Q: What are the two sequences?

A: The target is a helix-turn-helix domain protein from Desulfovibrionaceae, possibly one domain of it: MELVLDLSQVERETALRTWLAYHGIGEKQLAIQVGVSPSSITRIIKGERASRDLVERLVGVGIPASLLPEPGPGRPPRR

The starting binder is a nanobody (VHH): QVQLVESGGGLVQAGDSLRLSCAASGLTSSIYSMGWFRQAPGREREFVASIFWRTGYTYGTDSVKGRFAISRDNAKNTMYLQMNSLKPEDTAVYYCAALVELGVLRYYAYWGQGTQVTVSS

Structure prediction before any mutation:
């Protein structure tokens, strides 16, 4: 057993970038997998709030929820 | 203790297929992801493919995309690598790895001993 990654005390943006790099996941590849623009991924990495649906899709591909921004208060339901 | 045992390696000709297996035993916590790495003589160990255990999502390096497919059998704690259209440049020792999260955002790896794949032209 070998400790290969410790993000427990790392600032969130750095932690997320490191997590993606460790797993070989490019930002463009991630954008395609979850169906958004690459700039949307960049903004999420920078800490901009995202829809609940997008956050759930990112968790669904394996990203730890603690590394993603929370959806903003008062987010309207989509119709 | 946790053990990863690779099998299925061997000597084949270019264009052939092989299927690698990696069986995990002795686990006391859940697998987060499993993956395959390979190392050719004189080169750094490189990532080949991985699978996230809960969701089944997979990732693979560009050089094997469309030729290699990673899969899992949850009931057996076993991961597979189907290697099709093999090329001499795929010649390497293939290592199985299992990633577990034993603390919040702290990841530990277990490694197998490796299995040799040799592709002759």
């Amino acid at each position: 057993m070998e400790l290969v990654l410790d993000l427990s005390q790392v600032e969130r943006e750095t932690a997320l970038r490191t997590w993606l790099a460790y797993h070989g996941i490019g930002e463009k590849q991630l954008a395609i997998q979850v169906g958004v623009s690459p700039s949307s991924i960049t903004r999420i990495i920078k800490g901009e709030r995202a829809s609940r649906d997008l956050v759930e899709r990112l968790v669904g591909v394996g990203i730890p929820a603690s590394l993603l921004p929370e959806p903003g208060p008062g987010r309207p339901p989509r119709r | 203790q946790v053990q990863l045992v690779e099998s299925g390696g061997g000597l084949v000709q270019a264009g052939d297929s092989l299927r690698l297996s990696c069986a995990a035993s002795g686990l006391t916590s859940s697998i987060y992801s499993m993956g395959w790495f390979r190392q050719a003589p004189g080169r750094e160990r490189e990532f080949v493919a991985s699978i996230f255990w809960r969701t089944g999502y997979t990732y693979g390096t560009d050089s094997v995309k469309g030729r290699f497919a990673i899969s899992r059998d949850n009931a057996k704690n076993t991961m597979y690598l189907q290697m099709n259209s093999l090329k001499p440049e795929d010649t390497a020792v293939y290592y199985c790895a299992a990633l577990v999260e034993l603390g919040v955002l702290r990841y530990y790896a277990y490694w197998g001993q490796g299995t040799q794949v040799t592709v002759s032209s």

Q: Where is the site?

A: It spans the target's N-terminal stretch, with a strand from Leu3 to Asp6, helical residues including Trp19, Tyr22, His23 and Gln33, and the region from Gly60 to Leu67. Numbering is sequential along each chain, not an antibody scheme. All structures and outcomes here are computed, not measured. Each trial is compared with the reference, the best design so far, initially the starting nanobody, which has no reliable pose.

Q: What does R106F do in CDR3?

A: It gives a poorer predicted binder. Neither version is placed reliably, so contacts cannot explain why.

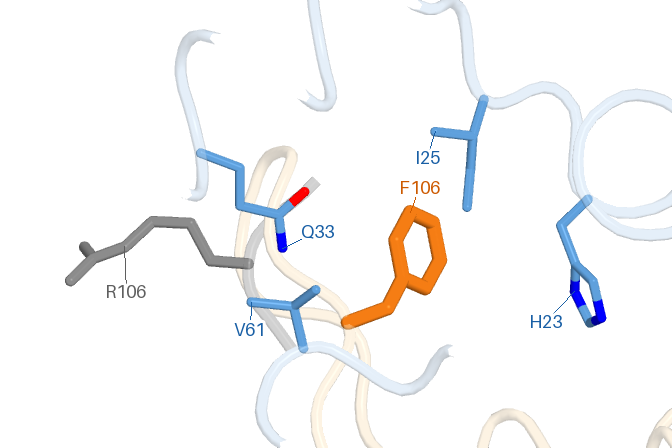
R106F near target His23, Ile25, Gln33 and Val61, with the old binder overlaid on the new pose, the old side chain gray, the new orange and target residues blue. In every panel, a dashed line is a polar contact in that particular model; only those that persist from model to model count as bonds in the text.

Q: And Y108W, also in CDR3?

A: The calculation disfavors it. The pose remains uncertain, leaving no structural explanation.

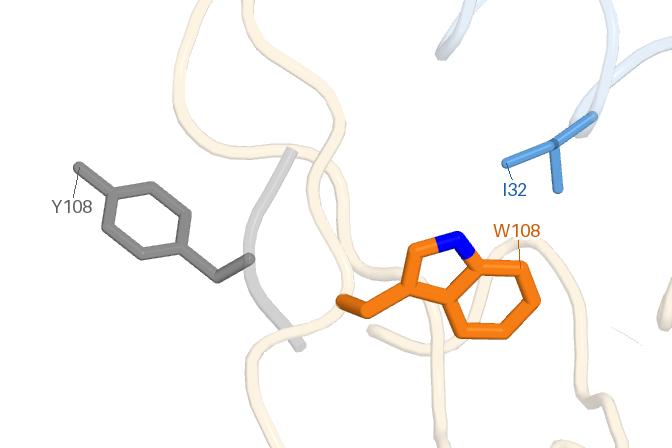
Y108W near target Ile32, with the old binder overlaid on the new pose.

Q: What about Y108Q?

A: The modelled interface improves, and this becomes the reference. A credible pose emerges, with Gln108 hydrogen bonding to the backbone of target Leu3. A slender polar side chain may suit this strand edge better than either aromatic ring.

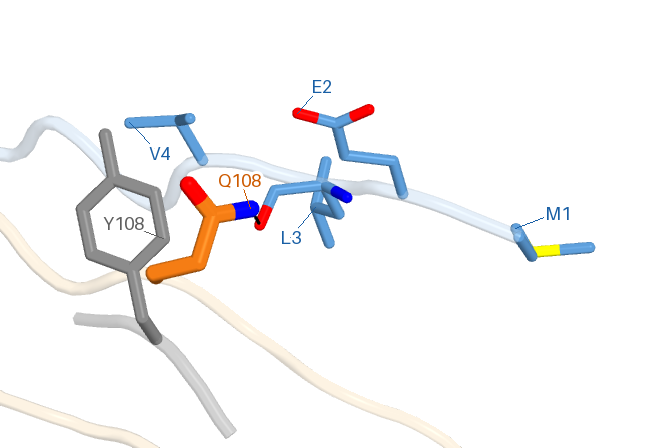
Y108Q with target Met1, Glu2, Leu3 and Val4.

Q: How does L99G fare in CDR3?

A: It is predicted to be very harmful. Leu99 rests against target Leu5 and Tyr22, whereas the glycine variant has no dependable pose. Removing the side chain probably leaves a hydrophobic gap and loosens the loop.

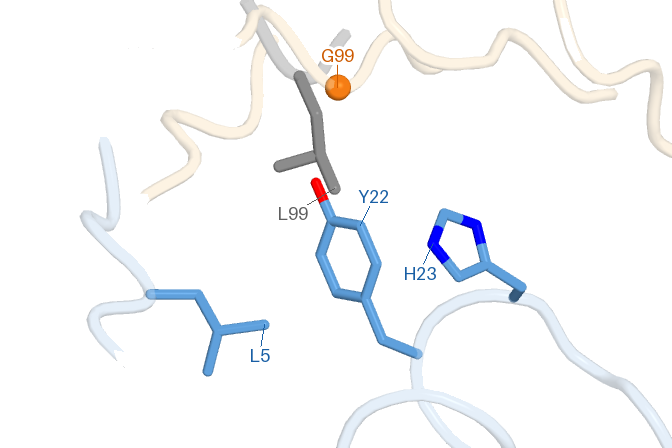
L99G with target Leu5, Tyr22 and His23.

Q: What happens with Y59F in CDR2?

A: This is a better predicted binder, and the edit is kept. Tyr59 touches target Ile25 and Gln33 and hydrogen bonds to the latter. Phenylalanine gives up that bond but keeps both contacts and adds Gln29 and Val61. Without its hydroxyl, the ring may settle better against the nonpolar Ile25 and Val61.

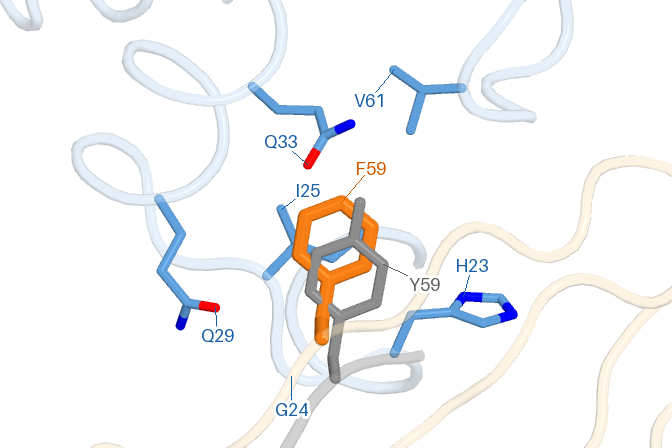
Y59F with target Ile25, Gln29, Gln33 and Val61.

Q: And F59S?

A: The modelled interface deteriorates sharply. Ser59 hydrogen bonds to target Gln29 and the Gly24 backbone, and binder Tyr57 also bonds to Gln29, but the ring's packing is gone. Extra hydrogen bonds apparently cannot replace that nonpolar coverage.

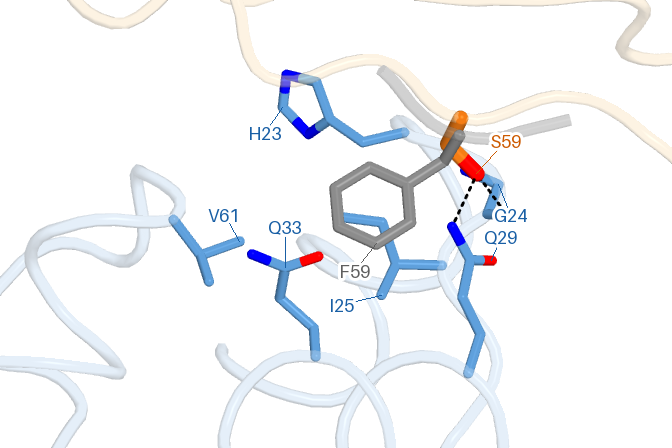
F59S with target Gly24, Ile25, Gln29, Gln33 and Val61.

Q: What comes of S50I+L102V, in CDR2 and CDR3?

A: The pair is strongly disfavored by the calculation. In the reference, Ser50 touches target His23 and hydrogen bonds to its backbone, while Leu102 meets target Val4. The variant cannot be placed with confidence. Isoleucine lacks a hydroxyl and valine has less reach, but neither edit can be singled out.

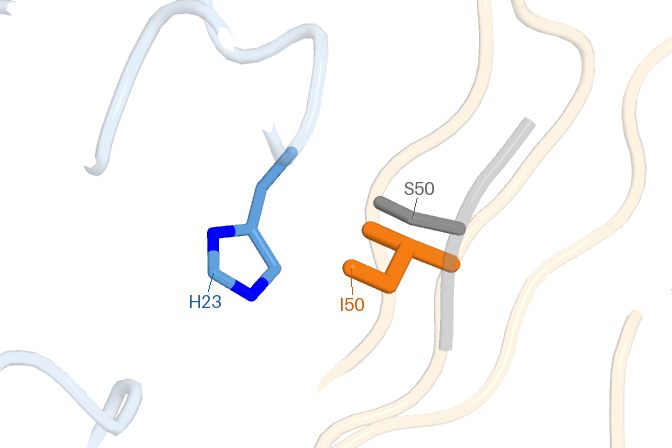
S50I with target His23.

Q: How about L99Y?

A: It is predicted to bind much more weakly. Leu99 lies against target Tyr22, and with tyrosine no trustworthy pose remains. A large ring with a polar tip may fit this hydrophobic spot badly.

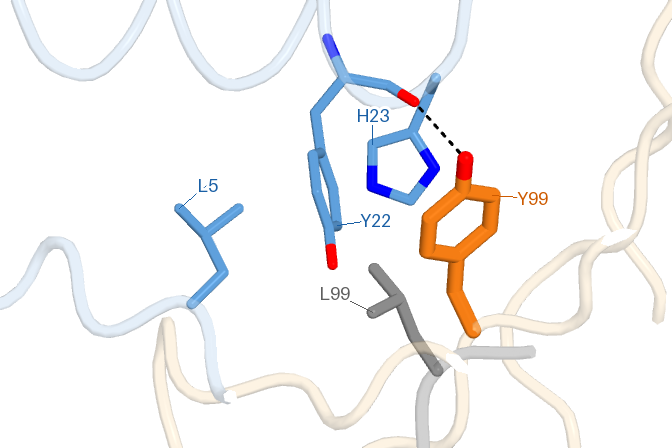
L99Y with target Leu5, Tyr22 and His23.

Q: What does R106L do?

A: The edit is predicted to be harmful. Arg106 contacts target Asp6. Leucine keeps that contact and adds target Val4, but binder Leu102 loses its own contact with Val4. Giving up a positive charge beside an aspartate is a plausible cost.

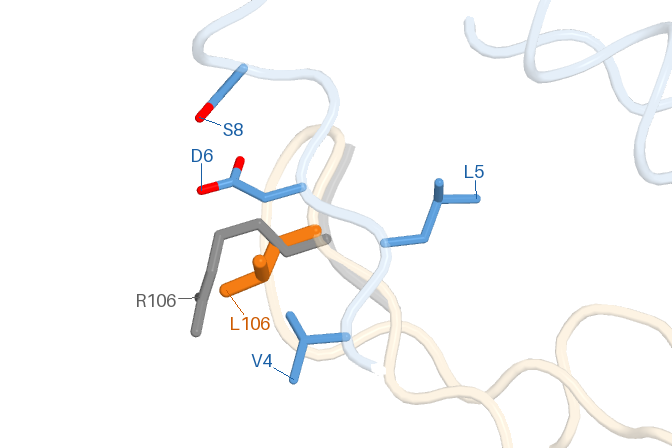
R106L with target Val4, Leu5, Asp6 and Ser8.

Q: And L105K, next door?

A: The calculation favors it, so it joins the reference. Both residues pair backbone to backbone with target Leu7 and touch Leu7 and Ser8, but lysine trades Pro64 and Leu67 for Ser66. It may suit a partly polar rim, offering a carbon chain for packing and a charge for solvent.

Contacts shift elsewhere too, clouding the cause. Binder Phe37, Leu99 and Gln108 gain target Tyr22, Trp19 and Val4, respectively. Binder Tyr32 loses its hydrogen bond to Trp19, and Tyr107 its packing with Leu5.

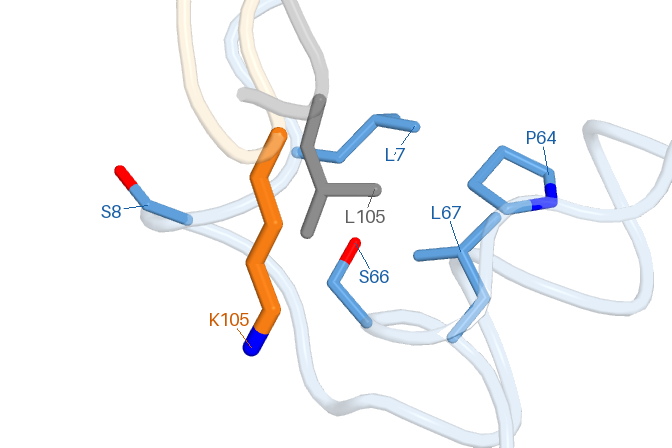
L105K with target Leu7, Ser8, Pro64, Ser66 and Leu67.

Q: What is the effect of Y57W in CDR2?

A: The result is a poorer predicted binder. Tyr57 touches target Gln33 and Val61, while tryptophan keeps only Gln33. Binder Leu99 and Tyr107 also lose target Trp19, suggesting that the larger ring disturbs how the whole nanobody sits.

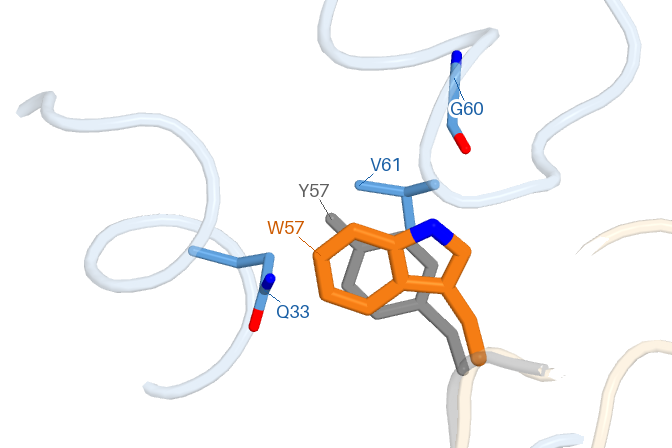
Y57W with target Gln33, Gly60 and Val61.

Q: How does L99F compare?

A: It is predicted to bind more weakly. Leucine reaches target Trp19 and Tyr22, phenylalanine only Tyr22, and a new contact between binder Tyr110 and target Glu2 does not compensate. Hydrophobicity alone seems insufficient without the matching shape.

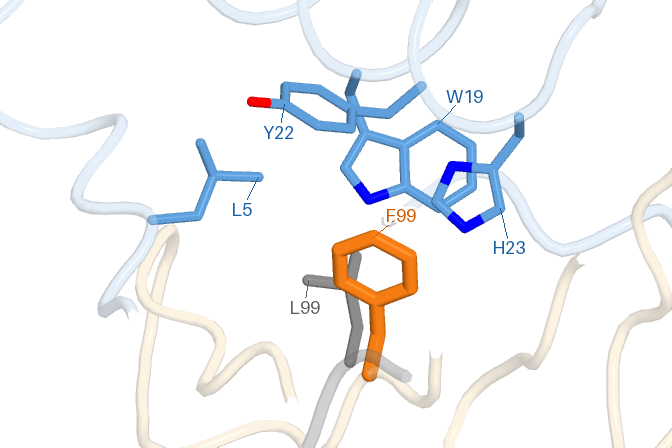
L99F with target Leu5, Trp19, Tyr22 and His23.

Q: What about Y107F+A109E in CDR3?

A: Together they are predicted to be helpful, and both are carried forward. Position 107 keeps its backbone bond with target Leu5 and its Trp19 contact, exchanging Leu7 for Pro64. Position 109 keeps its backbone bond with target Leu3 and now also leans against that residue, while binder Gln108 loses target Val4. Phenylalanine may suit the nonpolar surroundings, and glutamate reaches further than alanine, but their contributions cannot be separated.

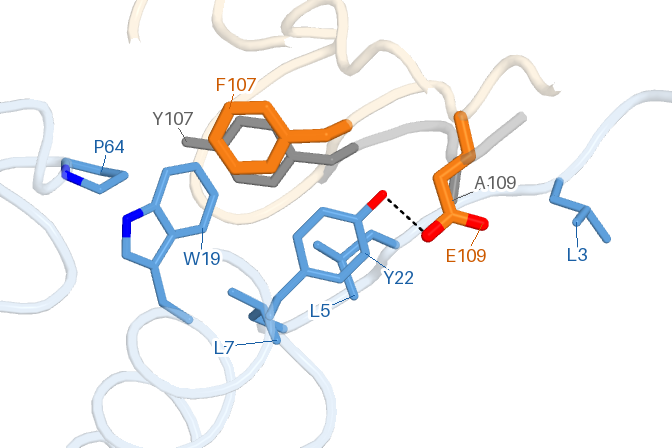
Y107F+A109E with target Leu3, Leu5, Leu7, Trp19 and Pro64.

Q: And K105R?

A: It is predicted to be harmless but no help, so lysine stays. Arginine retains the backbone bond with target Leu7 and contacts with Leu7, Ser8 and Leu67, which lysine also reaches in the current reference. It adds target Arg12, bonds to the Val10 backbone and replaces packing against Ser66 with a hydrogen bond to its backbone. Either long, basic side chain seems acceptable.

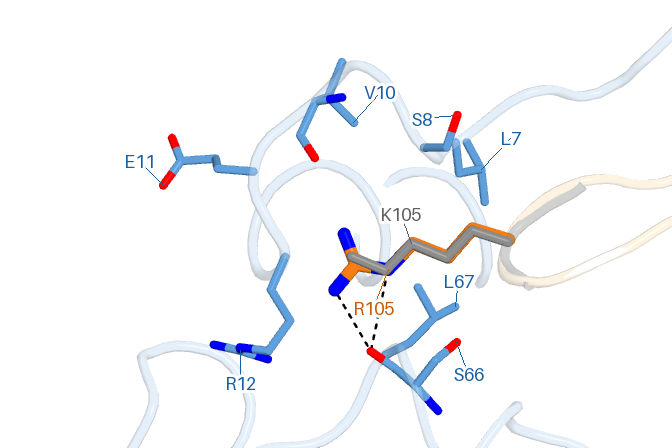
K105R with target Leu7, Ser8, Val10, Arg12, Ser66 and Leu67.

Q: What does T55N do in CDR2?

A: The modelled interface scarcely changes in quality, and the reference stands. Thr55 only grazes target Gly60 and Val61. Asparagine hydrogen bonds to both backbones, and binder Trp111 gains a backbone bond with target Met1. These bonds may do little more than replace bonds to water.

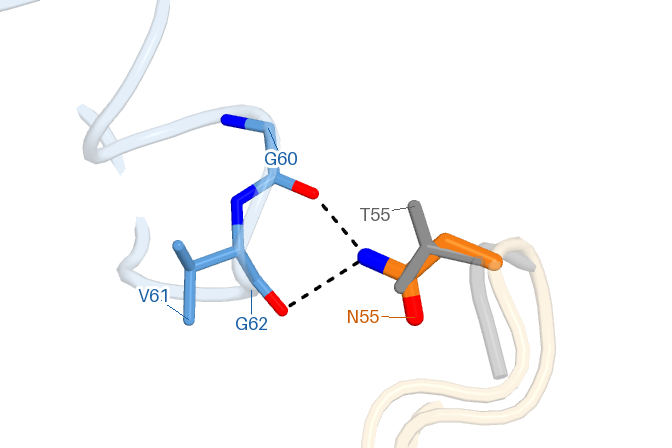
T55N with target Gly60, Val61 and Gly62.

Q: What happens with L99V?

A: The calculation disfavors it. Valine keeps target Trp19 and Tyr22 but misses Leu5. Binder Leu102 also loses target Val4, and Gln108 its bond to the Leu3 backbone. With glycine, valine, phenylalanine and tyrosine all behind, leucine's particular length and shape appear to matter.

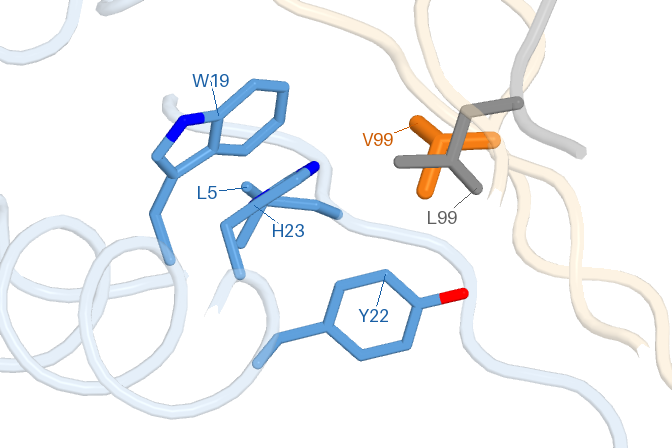
L99V with target Leu5, Trp19, Tyr22 and His23.

Q: Which design is best overall?

A: It carries Y59F+L105K+Y107F+Q108 from the kept trials, or in full, Y59F+L105K+Y107F+Y108Q+A109E. It is a far better predicted binder than the start, with a confidently modelled interface: QVQLVESGGGLVQAGDSLRLSCAASGLTSSIYSMGWFRQAPGREREFVASIFWRTGYTFGTDSVKGRFAISRDNAKNTMYLQMNSLKPEDTAVYYCAALVELGVKRFQEYWGQGTQVTVSS

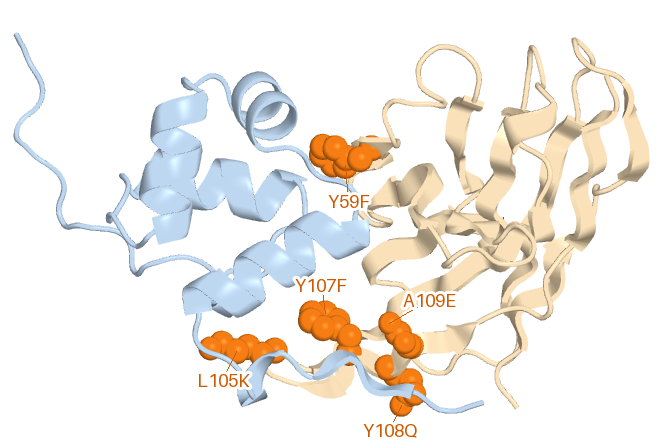
The final complex, with the target pale blue, the binder pale orange and side chains that differ from the start as orange spheres.

Q: What does this target want from a binder?

A: The predictions favor a CDR3 that runs along the target's N-terminal stretch, with the backbones of binder 105, 107 and 109 bonding to target Leu7, Leu5 and Leu3. They prefer lysine or arginine at 105, arginine at 106 for a salt bridge to target Asp6, glutamine at 108, and Phe107 with Glu109 as a pair.

Beside that strand, they favor leucine at 99 against target Leu5, Trp19 and Tyr22, phenylalanine at 59 against Ile25 and Val61, and tyrosine at 57 against Gln33 and Val61. Binder Tyr32, Ser33, Phe37, Phe47, Ser50 and Phe52 cover the surface around target Trp19, Tyr22, His23 and Gly62, though none is varied alone.

The calculation argues against shrinking or enlarging Leu99, tryptophan at 57 or 108, leucine or phenylalanine at 106, and S50I+L102V together. It also disfavors trading the ring at 59 for hydrogen bonds, and added bonds at 55 and 105 bring no predicted gain.